# Side-chain edits in an antibody Fv modelled against a bacterial cupin domain

The site on this bacterial cupin domain-containing protein posed a problem of mixed chemistry. The target presented nonpolar side chains on helices (leucine and phenylalanine), strands (valine) and loops (proline), interspersed with acidic groups and exposed backbone. An antibody had to cover the greasy surfaces without stripping water from polar groups that it could not then satisfy. All structures and binding effects described here were computed, and none was tested experimentally.

Target sequence: MLTNPFTGQTIEFLSEDEGLLVMESSYRPGGAPAPAHLHPSQEERFTVLSGAVETVIDGEPRTLREGDELVISAGTPHVFGGHATEPGTVRWEVRPALRTREFFERLHAALEGNADPDAPGSQEAIAAFDFADYEDVFRAT

Starting Fv: VH: EVQLQQSGAELVKPGASVKLSCTASGFTFTSYYMHWVKQRPEQGLEWIGRIFPGSGFIKYDPKFQGKATITADTSSNSAYLQLSSLTSEDTAVYYCSRTSYIVPEWYWGQGTLVTVSA VL: DIQMTQSPSSLSASLGGKVTITCKASQDLLNLFAWYQHKPGKGPRLLIHYASRLHPGIPSRFSGSGSGRDYSFSISNLEPEDIATYYCLQELFYETFGGGTKLEIK

In silico complex, binder last:
């Protein structure tokens, strides 16, 4: 399980079969969402398992609550994150999976490095991560 | 150590164009946003736009569409701001700034004064 | 386009006092929102990130709060060094500064 040390967001990898990556993610209330981004060739499906999450797609804000589903098409800029006052948990599906798991693992190693930059291995983890290496799965907008 | 070194002051005539530079060091250039911000003495700070060099994606404030062109060169770790069809309203200090996509870190260059004078 | 309305445009306060500045956005910002201090001859200085998080090295007498469309910024125990212009900034899909607030201390 990956944990963002700055926001408290978690990612648990559940399965990766036939190009479908399935994850479960949790969000703390008031946690910062990732800034706007897109996935150039991947579709995402979110199912809210409990609580609430917030999203903005093409400038349109939406609160999603338990039982709601959201599909984000490939190439669509979006912001997705925690609700201001409620925790939230989602089932998160990515198709095709590509290198998405590797991307998150490397990103979280860099996040942990930034959280404790003097710890052994932190500078190596920070230097090893470059968004340009993952533009097939993630593009900051 | 993170550094953003901006090009020197410019004195230019109305109707001309100018290209400002911001050279980055001390971080992975392709993994951070590079912003341009305009500051006039009697006006506030105005965000012009940004580029993410890793993706090449560029976003502008609509009021600067057609006025500003932002580019980056990853071989020189430099971001550029070109201003076209200069008028007296373009006289300002222009800052470049770097933000982290994933952590709350902000750095500002020293600013570049552009003076548009007939 | 996201519009930011910052109030007031100027204010005057006494040393040791407290001031509050507000910003309203035209849409929900999901707390992607910051406060800046700007002094003549210097670059802007980040004070508060993500609506309420103090930037490292910023004194705790600075504070931010709010969510959604409505955000507030306060300075307590005002000091002479706090004379500056303050800006809010939204960061949802792009950046928009508020109009600024000039703070004078009498």
């Amino acid at each position: 399980m990956l944990t963002n040390p700055f926001t408290g967001q978690t990612i648990e990898f559940l399965s990766e079969d036939e190009g479908l990556l399935v994850m479960e993610s949790s969000y703390r209330p008031g946690g910062a969402p990732a800034p706007a981004h897109l996935h150039p060739s991947q579709e995402e499906r979110f199912t809210v398992l409990s609580g609430a999450v917030e999203t903005v797609i093409d400038g349109e804000p939406r609160t999603l609550r338990e039982g709601d589903e959201l599909v984000i098409s490939a190439g669509t800029p979006h912001v997705f994150g925690g609700h201001a006052t409620e925790p939230g948990t989602v089932r998160w599906e990515v198709r095709p999976a590509l290198r998405t798991r590797e991307f998150f693992e490397r990103l979280h190693a860099a996040l942990e490095g930034n959280a404790d930059p003097d710890a052994p291995g932190s500078q190596e983890a920070i230097a090893a991560f470059d968004f340009a290496d993952y533009e097939d799965v993630f593009r900051a907008t | 150590e993170v550094q953003l070194q901006q090009s020197g002051a410019e004195l230019v005539k109305p109707g001309a164009s100018v290209k400002l530079s911001c050279t980055a060091s001390g971080f992975t250039f392709t993994s951070y946003y590079m912003h341009w911000v305009k500051q006039r003495p009697e006006q506030g700070l105005e965000w012009i736009g940004r580029i993410f060099p890793g993706s090449g994606f560029i976003k502008y404030d609509p009021k600067f569409q057609g006025k500003a062109t932002i580019t980056a060169d990853t071989s020189s770790n430099s971001a550029y701001l070109q201003l076209s069809s200069l008028t007296s309203e373009d006289t300002a200090v222009y800052y470049c700034s770097r933000t982290s996509y994933i952590v709350p870190e902000w750095y500002w260059g020293q600013g570049t004064l552009v003076t548009v004078s007939a | 386009d996201i519009q930011m309305t910052q109030s007031p445009s100027s204010l005057s306060a006494s040393l040791g006092g407290k001031v509050t500045i507000t910003c309203k956005a035209s849409q929900d910002l999901l707390n992607l929102f910051a406060w800046y201090q700007h002094k003549p001859g210097k670059g802007p200085r980040l004070l508060i990130h993500y609506a309420s998080r103090l930037h490292p090295g910023i004194p705790s007498r600075f504070s931010g709060s709010g969510s959604g469309r409505d955000y507030s910024f306060s300075i307590s125990n005002l000091e002479p060094e706090d004379i500056a212009t303050y800006y809010c900034l939204q960061e949802l899909f792009y950046e928009t500064f508020g109009g600024g607030t000039k703070l004078e201390i009498k």

Residues were numbered sequentially along each chain, without an antibody numbering scheme. Each variant was made from, and compared with, the template, meaning the best design up to that point.

## Heavy-chain S55P and Y101A

Combining heavy-chain S55P and Y101A sharply reduced predicted binding, and the complex could not be modelled reliably. In the template, S55 in CDR-H2 lay against target R139 and hydrogen-bonded to the backbone of target A140. Y101 in CDR-H3 contacted target P35, F131, F138 and A140, with hydrogen bonds to H37 and the P35 backbone. Proline lacks serine's hydroxyl and restricts the backbone, while alanine fills little of a tyrosine's space, so either edit could have been responsible. Both were discarded.

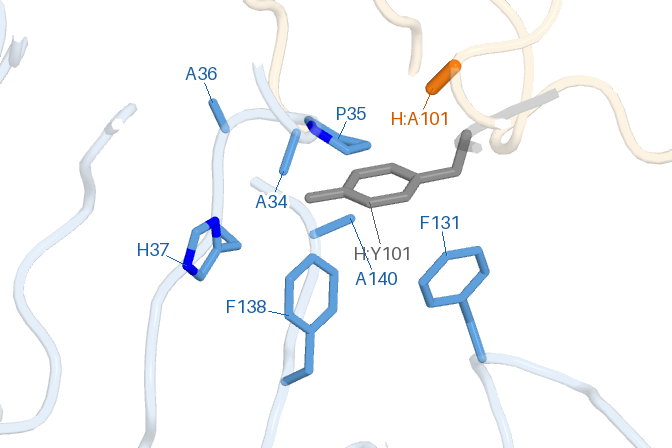
Heavy-chain Y101A is shown near target P35, H37, F131, F138 and A140, with the old side chain gray, the new one orange and target residues blue. These views use one predicted model apiece and draw its polar contacts as dashes; a bond that most other predictions lack is treated as absent in the text.

## Heavy-chain T28D and light-chain L30V

With heavy-chain T28D and light-chain L30V, predicted affinity fell steeply, and no dependable binding geometry emerged. T28 in CDR-H1 had rested against target D130, where an aspartate would bring like charges together. L30 in CDR-L1 had touched target E54 and V56, which the shorter valine might not reach. These explanations could not be separated, and the template was retained.

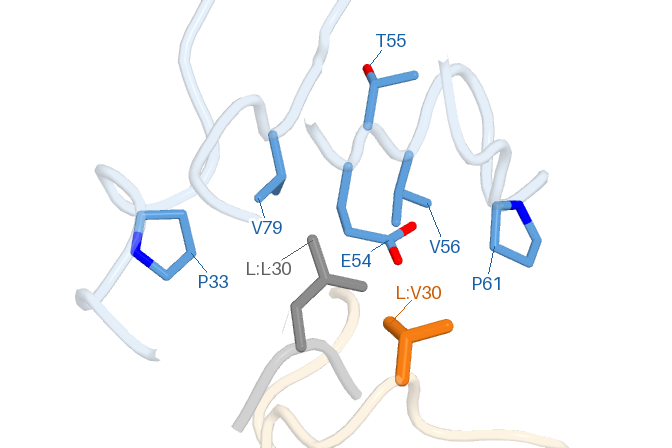
Light-chain L30V is overlaid on the template's pose beside target P33, E54, T55 and V56.

## Heavy-chain Y33F and K59S, light-chain F93L

The predicted effect of heavy-chain Y33F and K59S together with light-chain F93L was negative. Heavy-chain F33 kept the tyrosine's contacts with target A140 and T141 and added P35. Heavy-chain S59 hydrogen-bonded to the backbone of target T141, a residue the lysine had only grazed. In CDR-L3, however, F93 had spanned target A36, V56, G59, H78 and V79, whereas leucine reached only G59. Light-chain R53 also lost its hydrogen bond to the target F6 backbone. Losing the broad aromatic face plausibly outweighed the gains, and none of the edits was kept.

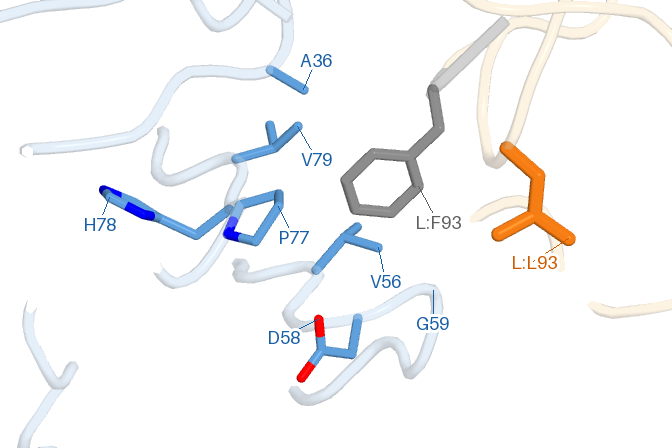
Light-chain F93L is shown with target A36, V56, G59, H78 and V79.

## Heavy-chain G54Y

Heavy-chain G54Y alone caused the modelled interface to deteriorate severely. The glycine in CDR-H2 had made only marginal contact with target A132 and E135, and the tyrosine variant could not be placed with confidence. A large ring may have been hard to accommodate among this template's neighboring side chains, but no contacts were available to establish that. The template stayed as it was.

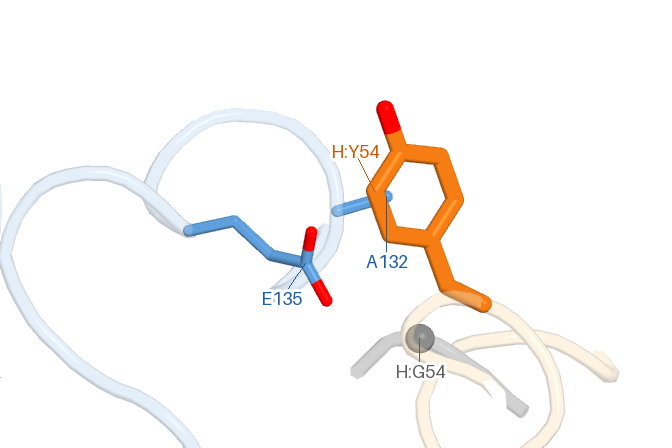
Heavy-chain G54Y is shown beside target A132 and E135.

## Heavy-chain T30R

Predicted binding was reduced by heavy-chain T30R. The threonine in CDR-H1 had hydrogen-bonded to target D130. Arginine might have been expected to pair with that carboxylate, but it lay against target A132 instead. Heavy-chain T28 also lost contact with D130, while heavy-chain S55 gained a backbone hydrogen bond to target E135. The short hydroxyl side chain apparently suited this geometry better than a long cation, and threonine was retained.

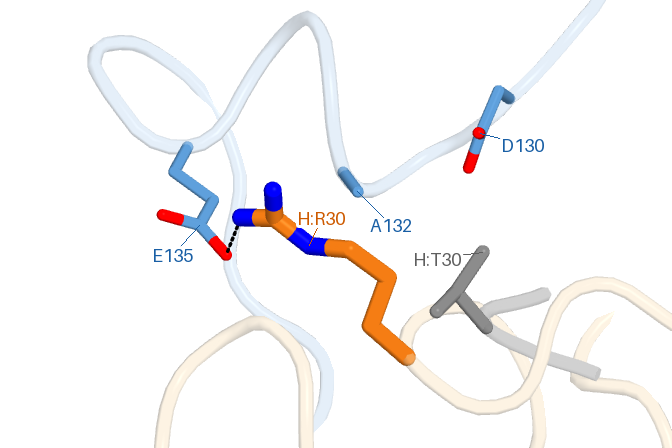
Heavy-chain T30R is shown with target D130, A132 and E135.

## Heavy-chain T30Y, R50Y and F57Y

Introducing heavy-chain T30Y, R50Y and F57Y had a strongly negative predicted effect and left the binding mode unresolved. In the template, T30 hydrogen-bonded to target D130, while in CDR-H2, R50 hydrogen-bonded to the target T141 backbone and F57 lay against T141. Tyrosine can donate a hydrogen bond, but its rigid ring places the donor differently from threonine or arginine. Poor fit was possible at any of these positions, and the set was dropped.

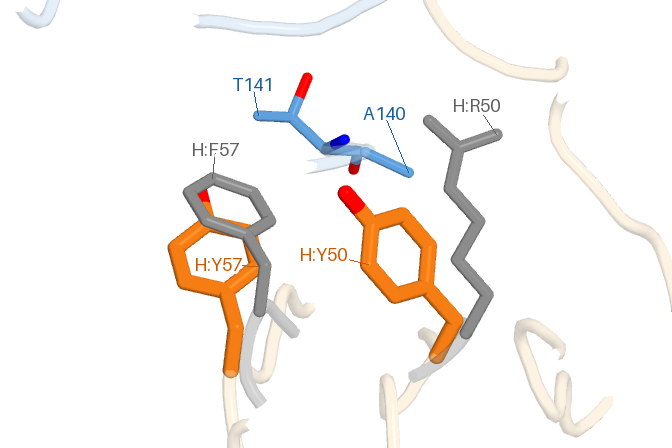
Heavy-chain F57Y and R50Y are overlaid on the template's pose near target A140 and T141.

## Heavy-chain E105L

Predicted affinity fell with heavy-chain E105L. Neither side chain at this CDR-H3 position touched the target consistently, yet the antibody shifted. Heavy-chain S31 gained contact with target D130, and heavy-chain Y32 reached target A127 and the I126 backbone. Meanwhile, heavy-chain T30, F52 and S55 lost their interactions with target D130, A140 and R139, respectively. The glutamate may have influenced loop conformation indirectly, and it was kept.

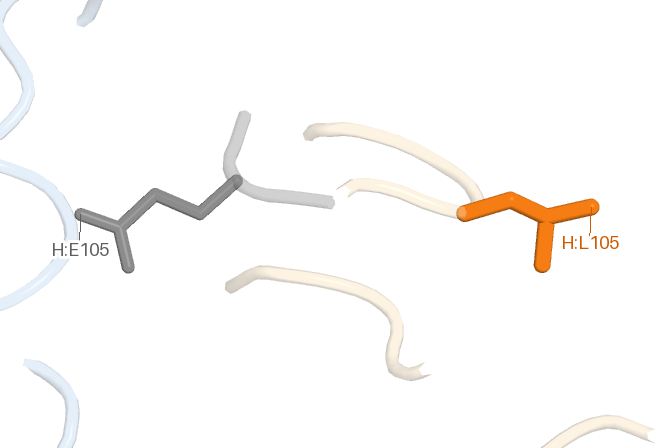
Heavy-chain E105L is shown with the earlier binder overlaid on the new pose and no target residue near enough to draw.

## Heavy-chain Y101L, light-chain Y50S and R53K

Heavy-chain Y101L with light-chain Y50S and R53K improved predicted binding. Leucine preserved contact with target P35, F131 and A140, giving up F138 and the tyrosine's hydrogen bonds. In CDR-L2, Y50 had rested on target A32 and R53 had bonded to the target F6 backbone; their replacements only skimmed the target's G30–A32 loop. Elsewhere, light-chain D28 and L30 gained target P61 and T55, respectively, while heavy-chain S55 lost target R139 and light-chain F93 lost target G59.

Smaller side chains may have let the Fv settle differently, although no single edit could be credited. The tyrosine's hydrogen bonds at heavy-chain 101 were evidently dispensable in this combination, and leucine supplied nonpolar bulk that alanine had lacked. This variant became the template.

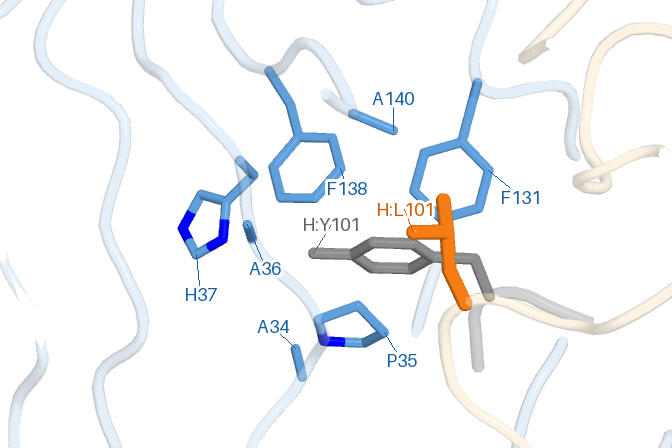
Heavy-chain Y101L is shown with target P35, H37, F131, F138 and A140.

## Heavy-chain R50A

The modelled interface improved with heavy-chain R50A. Arginine had hydrogen-bonded to the target T141 backbone, whereas alanine made no persistent target contact. Heavy-chain K59 took over hydrogen bonding to that backbone, although heavy-chain Y33 lost contact with T141 and light-chain Q27 lost its bond to the target G59 backbone. With another donor available, removing a bulky, charged group may have eased crowding, which the earlier tyrosine would not have done. The edit was carried forward.

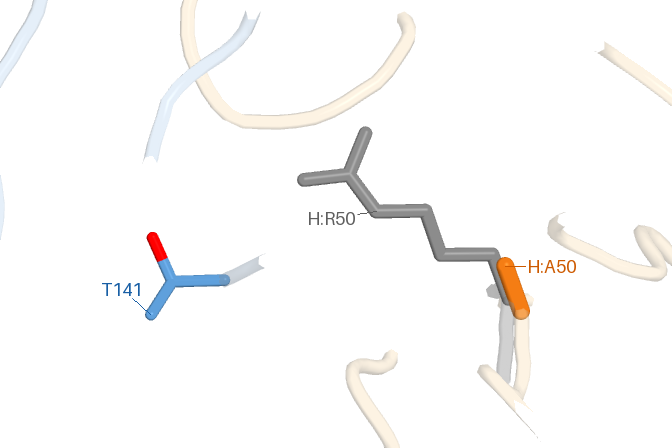
Heavy-chain R50A is shown near target T141.

## Heavy-chain F52I and light-chain Y94T

Predicted affinity rose when heavy-chain F52I was paired with light-chain Y94T. In CDR-H2, isoleucine kept the phenylalanine's contact with target A140 but no longer reached target F131. Light-chain position 94, in CDR-L3, had no stable target contact before or after. Heavy-chain T28, Y33 and L101 also lost contact with target D130, A140 and P35, respectively. These losses did not explain the improvement. Both edits entered the template.

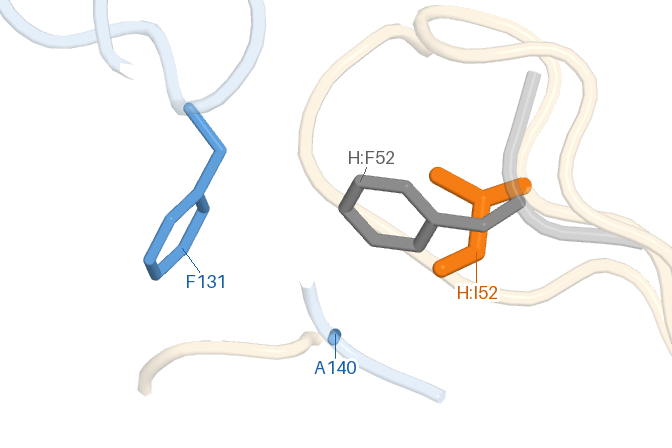
Heavy-chain F52I is shown beside target F131 and A140.

## Heavy-chain I102D

Heavy-chain I102D greatly reduced predicted binding. Like the isoleucine, the aspartate in CDR-H3 sat against target L107, L111 and F131. The neighbors were thus unchanged, but a carboxylate now faced a hydrophobic helical surface. The likely cost was removing water from a charge without providing a polar partner. Isoleucine was retained.

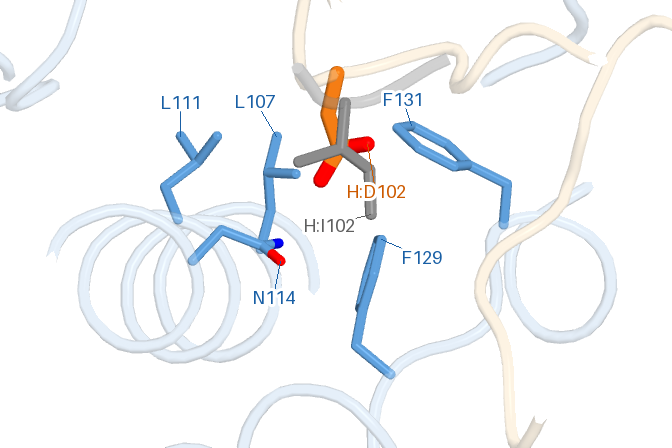
Heavy-chain I102D is shown with target L107, L111, N114, F129 and F131.

## Heavy-chain G54Y and light-chain D28N

The predicted effect of heavy-chain G54Y combined with light-chain D28N was positive. Where glycine had scarcely met the target, tyrosine covered target F131, A132 and E135. In CDR-L1, asparagine exchanged the aspartate's contact with target P61 for a hydrogen bond to target E54; an amide can donate to a carboxylate that aspartate would repel. Heavy-chain Y33 also regained target T141.

G54Y had been strongly unfavorable in the starting design, so context mattered. The intervening F52I edit may have freed space beside target F131, but other template changes or D28N itself could also have accounted for the reversal. Both edits were adopted.

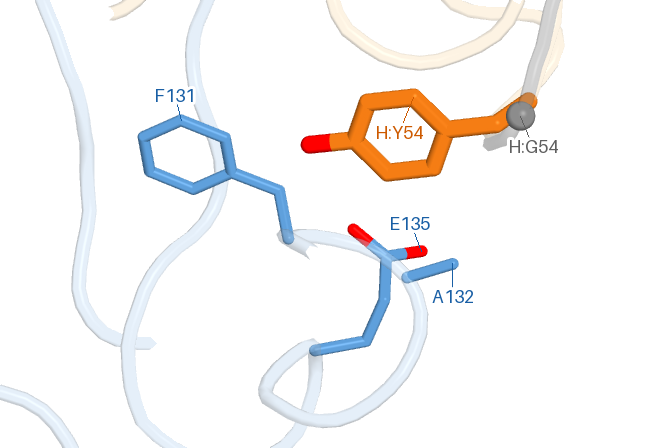
Heavy-chain G54Y is shown against target F131, A132 and E135.

## Light-chain L30Y and L32I

With light-chain L30Y and L32I, both in CDR-L1, the modelled interface deteriorated. L30 had contacted target P33, E54, T55 and V56. Tyrosine kept P33 and E54, added V79 and G81 and hydrogen-bonded to the E54 backbone, but left T55 and V56. I32 retained target P33 and added target A32. Nearby, light-chain L92 lost target V56 and light-chain F93 lost target P77. Poorer coverage of V56 may have outweighed the new interactions, and neither edit was kept.

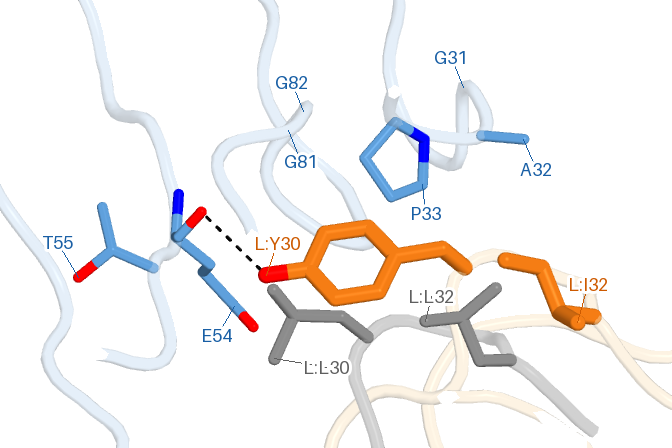
Light-chain L30Y and L32I are shown with target A32, P33, E54, T55 and G81.

## Heavy-chain V103N and light-chain L92Y

Predicted affinity fell markedly with heavy-chain V103N and light-chain L92Y, and modelling yielded no trustworthy complex. V103 in CDR-H3 had rested against target F6 and N114, and L92 in CDR-L3 against target V56 and V79. Asparagine may have placed a polar group against the F6 ring, or tyrosine may have been too large for the valine patch. The template was left unchanged.

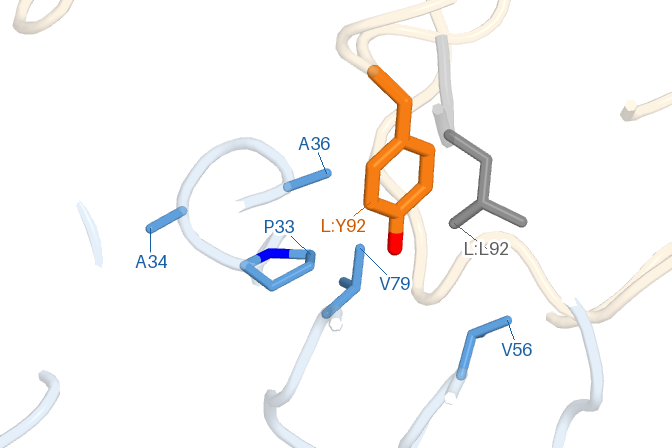
Light-chain L92Y is overlaid on the template's pose near target P33, A36, V56 and V79.

## The resulting design

The best design was the variant that added heavy-chain G54Y and light-chain D28N. It also carried heavy-chain R50A, F52I and Y101L and light-chain Y50S, R53K and Y94T. Its predicted binding was greatly improved over the start, and its interface was modelled with confidence.

Final Fv: VH: EVQLQQSGAELVKPGASVKLSCTASGFTFTSYYMHWVKQRPEQGLEWIGAIIPYSGFIKYDPKFQGKATITADTSSNSAYLQLSSLTSEDTAVYYCSRTSLIVPEWYWGQGTLVTVSA VL: DIQMTQSPSSLSASLGGKVTITCKASQNLLNLFAWYQHKPGKGPRLLIHSASKLHPGIPSRFSGSGSGRDYSFSISNLEPEDIATYYCLQELFTETFGGGTKLEIK

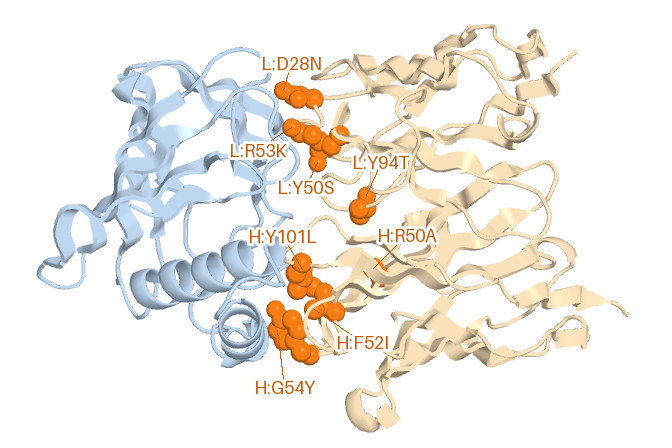
The final complex is shown with the target pale blue, the binder pale orange and side chains that differ from the start as orange spheres.

## What the target asked of a binder

The predictions favored nonpolar coverage of two regions. Around target F131, heavy-chain L101 and I102 supplied aliphatic bulk, with I102 also covering target L111 and F129 and heavy-chain V103 and P104 meeting target F6. Heavy-chain Y54 added an aromatic face, but was favorable only in the later context, alongside I52 and light-chain N28. Around target V56 and V79, the models preferred leucine at light-chain 30 and 92 and phenylalanine at light-chain 93, although these positions were varied only in combination with others.

At the polar margins, the predictions favored well-placed donors: light-chain N28 for target E54, and heavy-chain Y33 and K59 for the target T141 backbone, with a small residue at heavy-chain 50. They argued most clearly against burying a negative charge at heavy-chain 102. They also disfavored arginine at heavy-chain 30 and leucine at heavy-chain 105, and, less directly, an acid facing target D130 or any substitution that uncovered target V56.